The target was UPF0235 protein AVO34_02245, from bacteria, and the sequence used may be just one domain of it.

Target sequence: MADARDGLVTERRLILRHENTMLIKVKVFPQAGQEQIIKKGENSFEVWVKERPIQGQANRAVAKVLAEYFKIPVGNIKLVKGFKQRNKVFEAMVKGQSLK

Starting antibody Fv, numbered sequentially along each chain: VH: QVQLVQSGAEVKKPGASVKVSCKASGYNFLVYHISWVRQAPGQGIEWMGWIEPEYGLTNYAQKVQGRVTMTTDRSTSTAYMDLRSLRSDDTAVYYCARSQLVIKNGKQLLIPMEVWGQGTTVTVSS VL: DVVMTQSPLSLPVTLGQPASISCRSSQSLLHNDGNNYLNWFQQRPGQSPRRLIYKASNRSSGVPDRFSGSGSGTDFTLKISRVEAEDVGFYYCMQNFQEPLTFGGGTKVEIK

Nothing was measured in a lab: every structure was predicted, and every effect was judged by computation.

The first step combined heavy-chain L30D, G56W and G106Y. L30 had rested against target E42 and hydrogen-bonded through its backbone to K39, while G56 had only grazed target Q97 and L99, and G106 target E35 and E68. Predicted affinity fell, so the starting design remained the parent, the design on which the next step was built. W56 lay against target Q97, S98 and L99, and Y106 met E35, K64 and V65, with a hydrogen bond to E35. But D30 put a negative charge beside target E42, and that repulsion may have outweighed the added contacts.

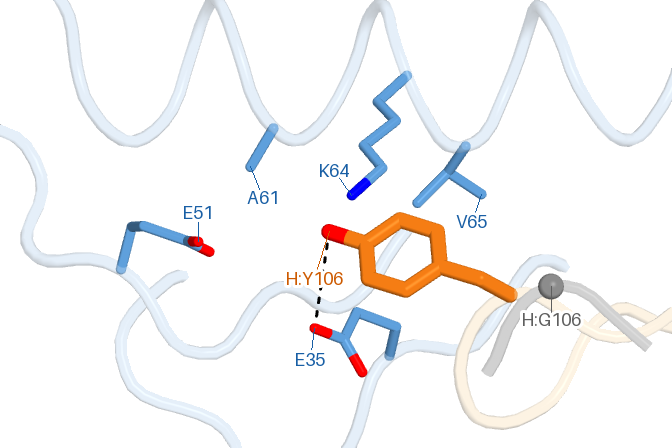
Heavy-chain G106Y near target E35, K64 and V65, with the old binder laid onto the new pose, the old side chain in gray, the new one in orange and target residues in blue. Each close-up shows one of several predicted models, with close polar atoms joined by dashes; a bond that most other predictions lack is treated as absent in the text.

Next came heavy-chain V31L, I103Y and G106H. V31 had sat against target K40 and G41, and G106 had scarcely reached the target. I103, in CDR-H3, had paired backbone to backbone with target I37 while its side chain nestled against I37, E68 and Y69. The modelled interaction got weaker. Y103 kept the pairing and hydrogen-bonded to target E68 but left Y69, L31 moved from G41 toward K39, and H106 hydrogen-bonded to E35. Heavy-chain Q100 and V102 also lost some packing, so the larger side chains may have unsettled the loop.

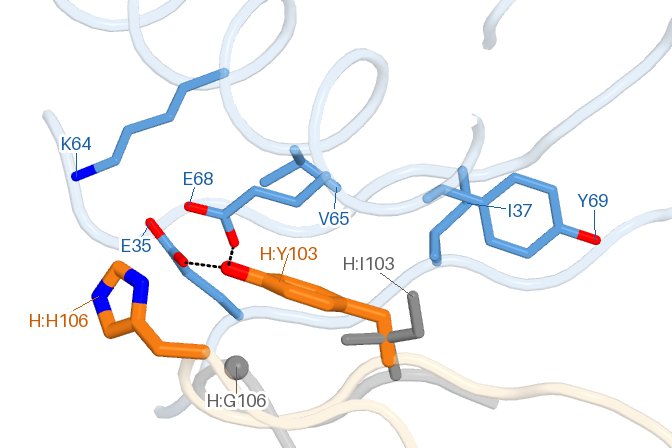
Heavy-chain I103Y and G106H with target E35, I37, E68 and Y69.

The third step brought together heavy-chain H33M, E52V and I103R. H33 had just brushed target Y69, E52 had formed a salt bridge with K39, and I103 had lain against I37, E68 and Y69. Predicted affinity fell sharply. The complex could not be placed with confidence, leaving no new contacts to read. Removing a salt bridge while putting a charge in a largely hydrophobic spot was a plausible cause.

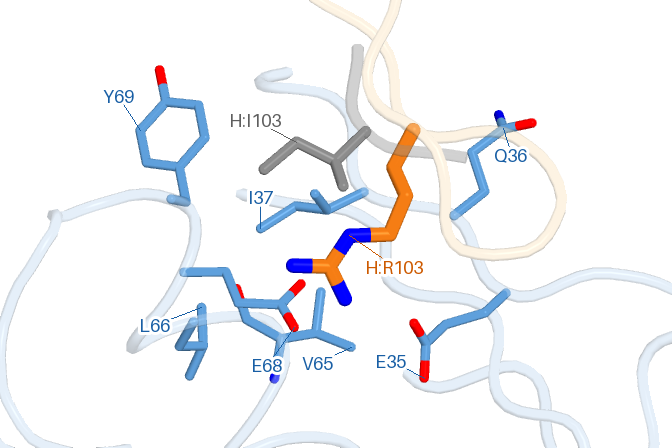
Heavy-chain I103R near target I37, E68 and Y69, with the variant laid onto the parent's pose.

Heavy-chain L57E was tried alone, replacing a CDR-H2 leucine that had leaned on target F70. The modelled interaction held about steady, and the parent was kept. E57 gave up F70 and formed a salt bridge with target K71, apparently a roughly even trade.

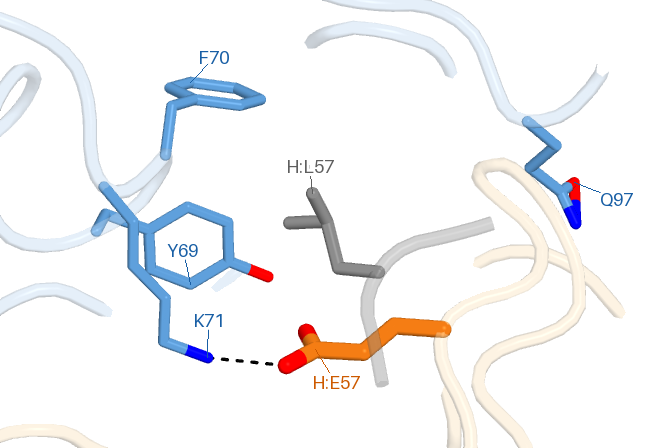
Heavy-chain L57E beside target F70 and K71.

Then came heavy-chain N105R. The asparagine had touched target Q34, paired its backbone with E35, and offered a side-chain hydrogen bond to the E35 backbone. Predicted affinity dropped. Arginine preserved the Q34 contact and the pairing but lost the side-chain bond. A short amide probably suited this spot because it could reach the target's main chain right beside it.

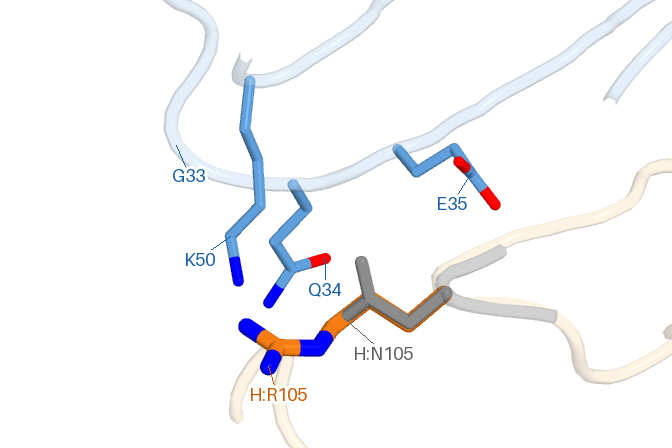
Heavy-chain N105R beside target Q34 and E35.

The sixth step joined heavy-chain G106F to light-chain N32F and D33G. All the old residues had been marginal, the glycine near target E35 and E68 and the light-chain pair near Q34. The modelled interaction became much weaker. F106 pressed against target E35, K64 and E68, but neither light-chain position held a steady contact. The pose shifted and heavy-chain Q100 and V102 came off target I38, so the ring's new contacts may have come at the expense of the loop's fit.

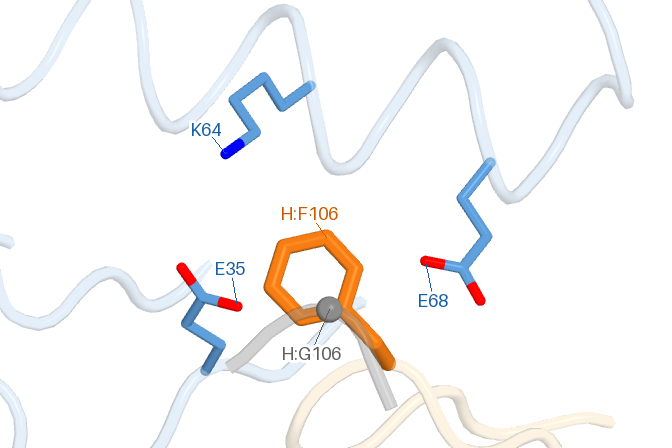
Heavy-chain G106F among target E35, K64 and E68.

Heavy-chain L30Y, E54N and L57Q followed. L30 had touched target K39 and E42, and L57 had touched F70. E54 had made a salt bridge with target K39 and hydrogen bonds with N43, though it sat close to the like-charged E42. There was a large fall in predicted affinity. Y30 kept the leucine's contacts, and N54 hydrogen-bonded to target N43 and the E42 backbone. However, the E54 salt bridge was gone, and Q57 hardly reached F70. Since position 57 had already tolerated leaving F70, the lost salt bridge was the likelier cost.

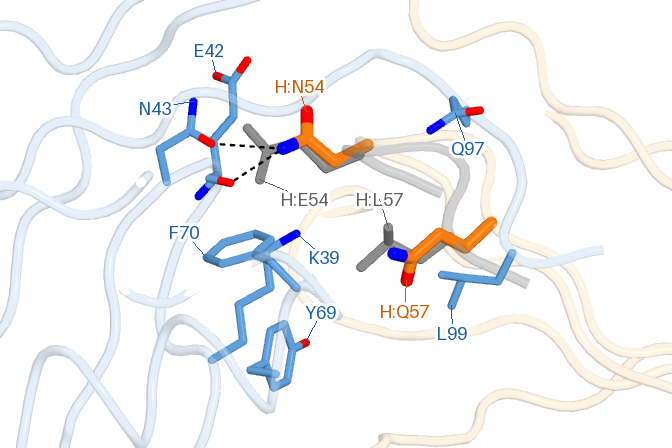
Heavy-chain E54N and L57Q with target K39, E42, N43 and F70.

In the eighth step the substitutions were heavy-chain L30F, V102P and G106S. L30 had contacted target K39 and E42, V102 had rested on Q36 and I38, and G106 had skimmed E35 and E68. Again the modelled interaction weakened greatly. F30 behaved much like leucine, but P102 and S106 had no stable contacts, the pose moved, and heavy-chain I103 lost its backbone pairing with target I37. Proline restricts the main chain and may have bent the loop out of its pairing shape.

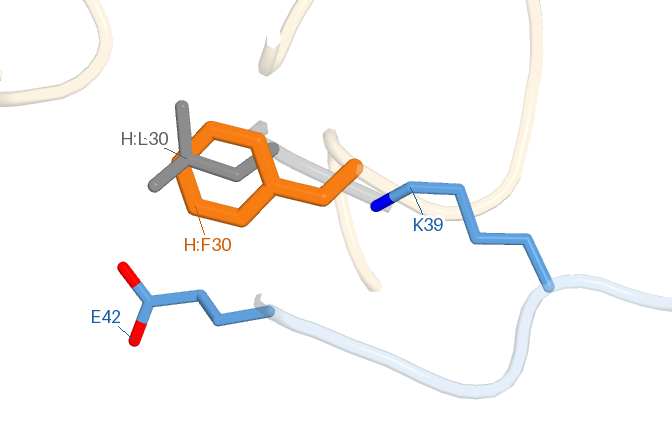
Heavy-chain L30F beside target K39 and E42.

Heavy-chain Y55F removed a single hydroxyl. The tyrosine had lain among target M22, F45, F70 and L99 and hydrogen-bonded to N43. Predicted affinity was essentially unchanged, and the substitution was not kept. Phenylalanine lost the N43 bond and the L99 contact but stayed against M22, F45 and F70, suggesting that the ring did the useful work in this hydrophobic patch.

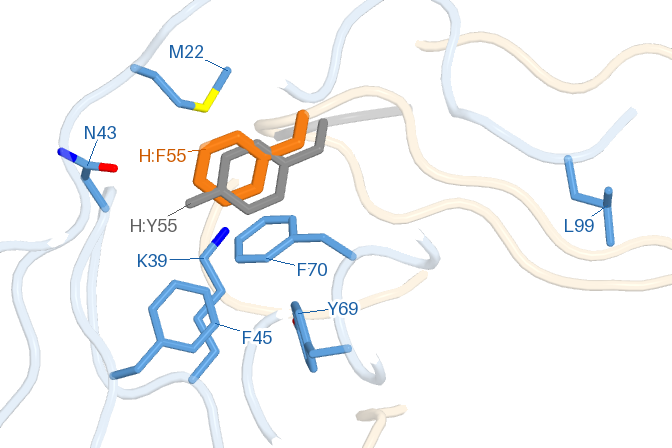
Heavy-chain Y55F among target M22, N43, F45 and F70.

The tenth step combined heavy-chain N59R and G106L with light-chain D33M. The old residues had made only glancing contact, N59 with target K71, G106 with E35 and E68, and D33 with Q34. This gave a weaker modelled interaction. R59 and M33 stayed peripheral, while L106 settled against target E35, K64 and V65. Heavy-chain Q108 gained contacts with target Y69 and K71, but heavy-chain Q100 and V102 lost their packing on the target strand. Bulk at 106 may once more have displaced the loop.

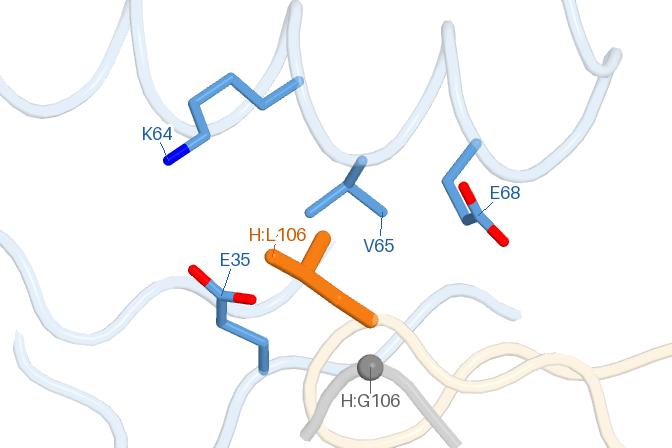
Heavy-chain G106L near target E35, K64 and V65.

Heavy-chain L57M returned to the leucine resting on target F70. The change made little difference to predicted affinity, so the parent stood. Methionine touched the same ring, as might be expected from a hydrophobic side chain of similar size.

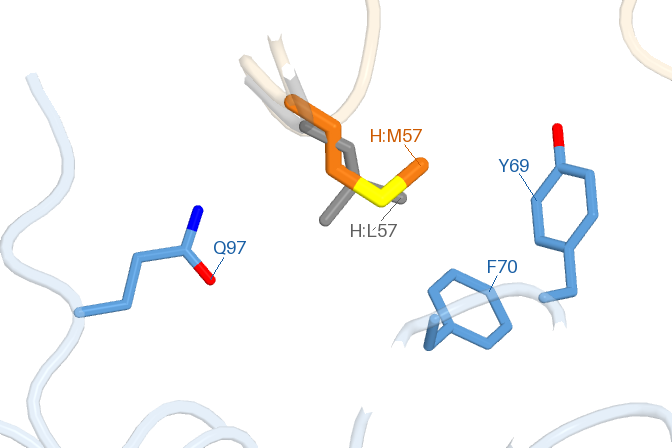
Heavy-chain L57M beside target Y69 and F70.

Heavy-chain N28R altered a CDR-H1 residue that had only just reached target E42. The modelled interaction got neither stronger nor weaker. Arginine hovered near target K40, G41 and E42 without forming a salt bridge, and the existing one between heavy-chain R74 and E42 disappeared. Extra positive charge at this edge seemed to buy nothing.

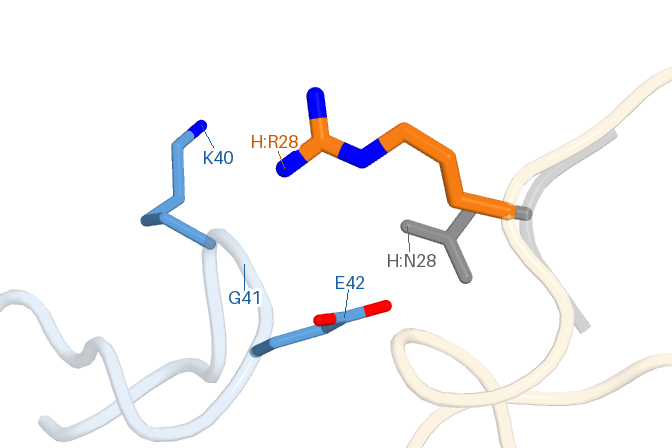
Heavy-chain N28R near target K40, G41 and E42.

The thirteenth step was heavy-chain I103S alone, at the isoleucine that had paired with target I37 and fitted against I37, E68 and Y69. Predicted affinity declined. Serine kept the backbone hydrogen bond but none of the packing. The pose shifted, and heavy-chain Q100 and V102 came away from the target strand. The isoleucine side chain thus appeared to seat the loop in a way that backbone pairing alone could not.

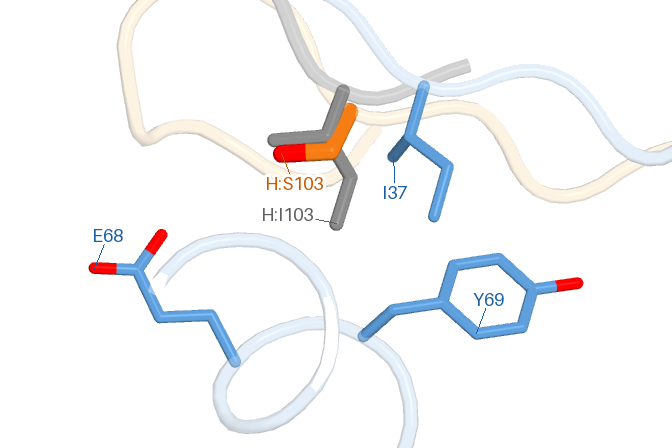
Heavy-chain I103S with target I37, E68 and Y69.

Next, heavy-chain V31Y and L57M were combined with light-chain D33E. V31 had touched target K40 and G41, L57 had touched F70, and D33 had lain at the fringe of Q34. The modelled interaction was far weaker. Y31 left target K40 for G41 and E42, M57 contacted Y69 and F70, and E33 remained at the fringe. L57M had been neutral alone, which cast some suspicion on the bulky tyrosine, but the contacts did not explain so large a loss.

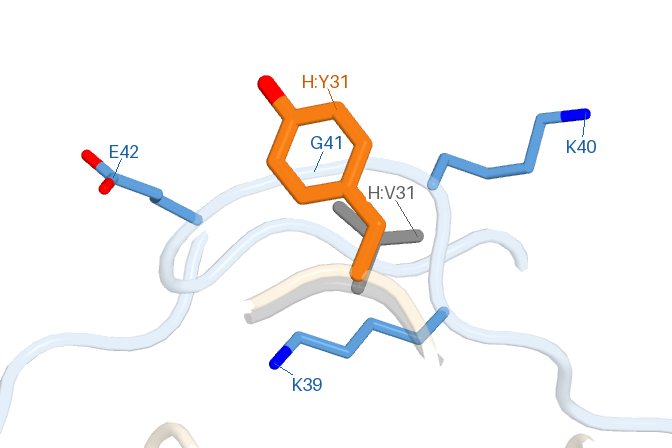
Heavy-chain V31Y near target K40, G41 and E42.

Heavy-chain W50N replaced a tryptophan that had made only faint contact with target K71. Predicted affinity stayed about level, and the parent was retained. N50 had no lasting target contact, while heavy-chain N59 picked up a hydrogen bond to K71 and heavy-chain Q100 came off target I38. The large ring had apparently contributed little to the interface.

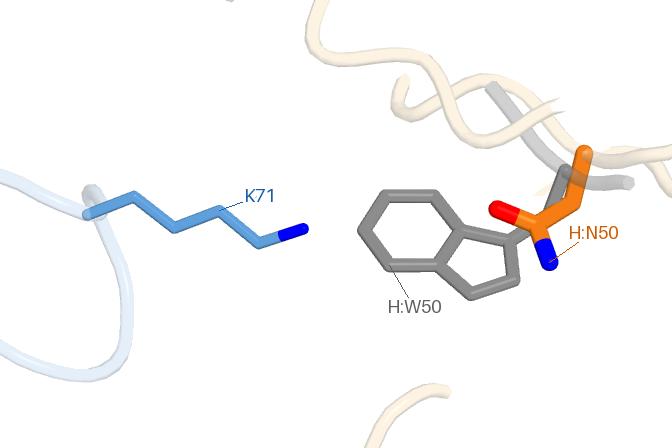
Heavy-chain W50N near target K71.

The sixteenth step made heavy-chain V31N, E52N and I103G. These residues had supplied, respectively, packing on target K40 and G41, a salt bridge to K39, and the hold on I37, E68 and Y69. Predicted affinity fell steeply. No reliable pose emerged. As in the third step, the charge at 52 and the isoleucine at 103 had gone together, probably removing anchors from both CDR-H2 and CDR-H3.

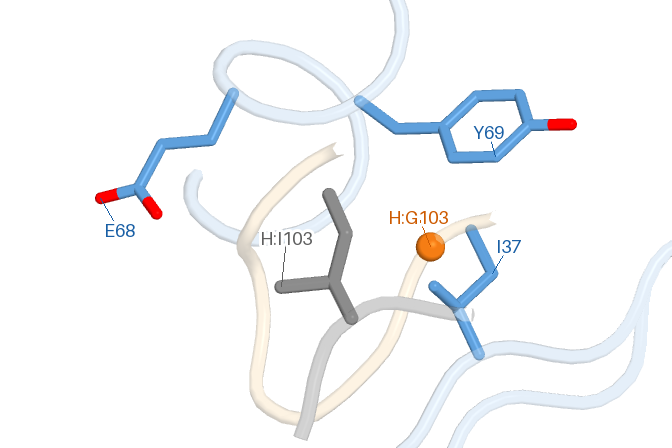
Heavy-chain I103G with target I37, E68 and Y69.

Then came heavy-chain L57F, K104I and G106S. L57 had rested on target F70 and K104 on Q36, while G106 had barely met E35 and E68. The modelled interaction got stronger, and this design became the parent. F57 and I104 kept their predecessors' partners, S106 hydrogen-bonded to target E68, and heavy-chain N105 gained a hydrogen bond to Q34, although heavy-chain E54 lost one to N43 and V102 left Q36. An aromatic ring could suit F70, isoleucine favors an extended backbone, and serine adds a polar contact with little bulk. None was tested alone, however, and G106S had also been part of the much weaker eighth design.

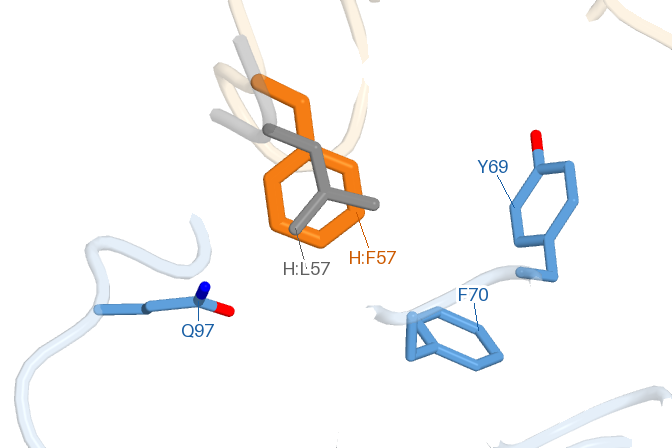
Heavy-chain L57F beside target Y69 and F70.

On that new parent, heavy-chain T58K changed a CDR-H2 residue that had held no consistent contact with the target. Predicted affinity rose, and the substitution was kept. K58 formed a backbone-to-backbone hydrogen bond with target L99, near the end of the target chain. Because the new contact ran through the main chain, the lysine may have helped by altering local shape, with no sign of a salt bridge.

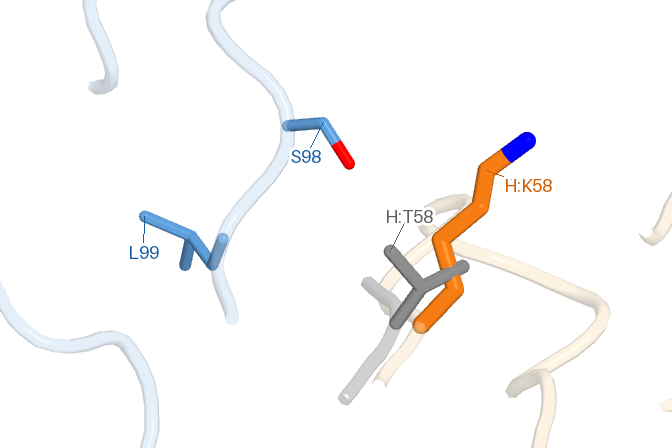
Heavy-chain T58K beside target S98 and L99.

That was the best design overall. It carried heavy-chain L57F, T58K, K104I and G106S, with a confidently modelled interface and a predicted affinity far above that of the start.

Final sequence: VH: QVQLVQSGAEVKKPGASVKVSCKASGYNFLVYHISWVRQAPGQGIEWMGWIEPEYGFKNYAQKVQGRVTMTTDRSTSTAYMDLRSLRSDDTAVYYCARSQLVIINSKQLLIPMEVWGQGTTVTVSS VL: DVVMTQSPLSLPVTLGQPASISCRSSQSLLHNDGNNYLNWFQQRPGQSPRRLIYKASNRSSGVPDRFSGSGSGTDFTLKISRVEAEDVGFYYCMQNFQEPLTFGGGTKVEIK

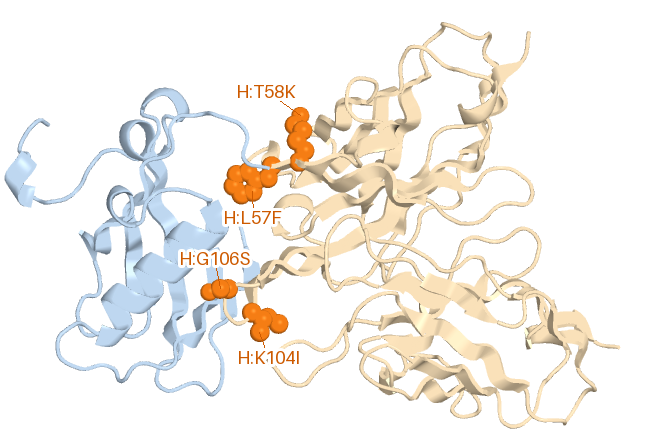
The whole final complex, with the target in pale blue, the binder in pale orange and side chains that differ from the start as orange spheres.

So what did this target want from a binder? The predictions favored a CDR-H3 lying along target residues E35 to K39 and pairing with their backbone. On the heavy chain, that meant isoleucine at 103 against target I37, E68 and Y69, and asparagine at 105 to reach the E35 main chain. The best design also had valine at 102, isoleucine at 104 and a small polar serine at 106.

In heavy-chain CDR-H2, the predictions favored glutamates at 52 and 54 facing target K39, though neither was changed alone, and an aromatic ring at 55 against target M22, F45 and F70, with its hydroxyl optional. Position 57 tolerated several side chains, with phenylalanine in the best design, and lysine at 58 brought backbone pairing with target L99. The light chain contributed little contact.

The changes to avoid, in these predictions, were shrinking heavy-chain I103 and putting arginine at 105. On the less certain evidence of combined substitutions, so were bulk at heavy-chain 31, 103 or 106, proline at 102, an acid at 30 beside target E42, and loss of the salt bridges to K39. New contacts at the edges tended to pay off only when these central ones stayed in place.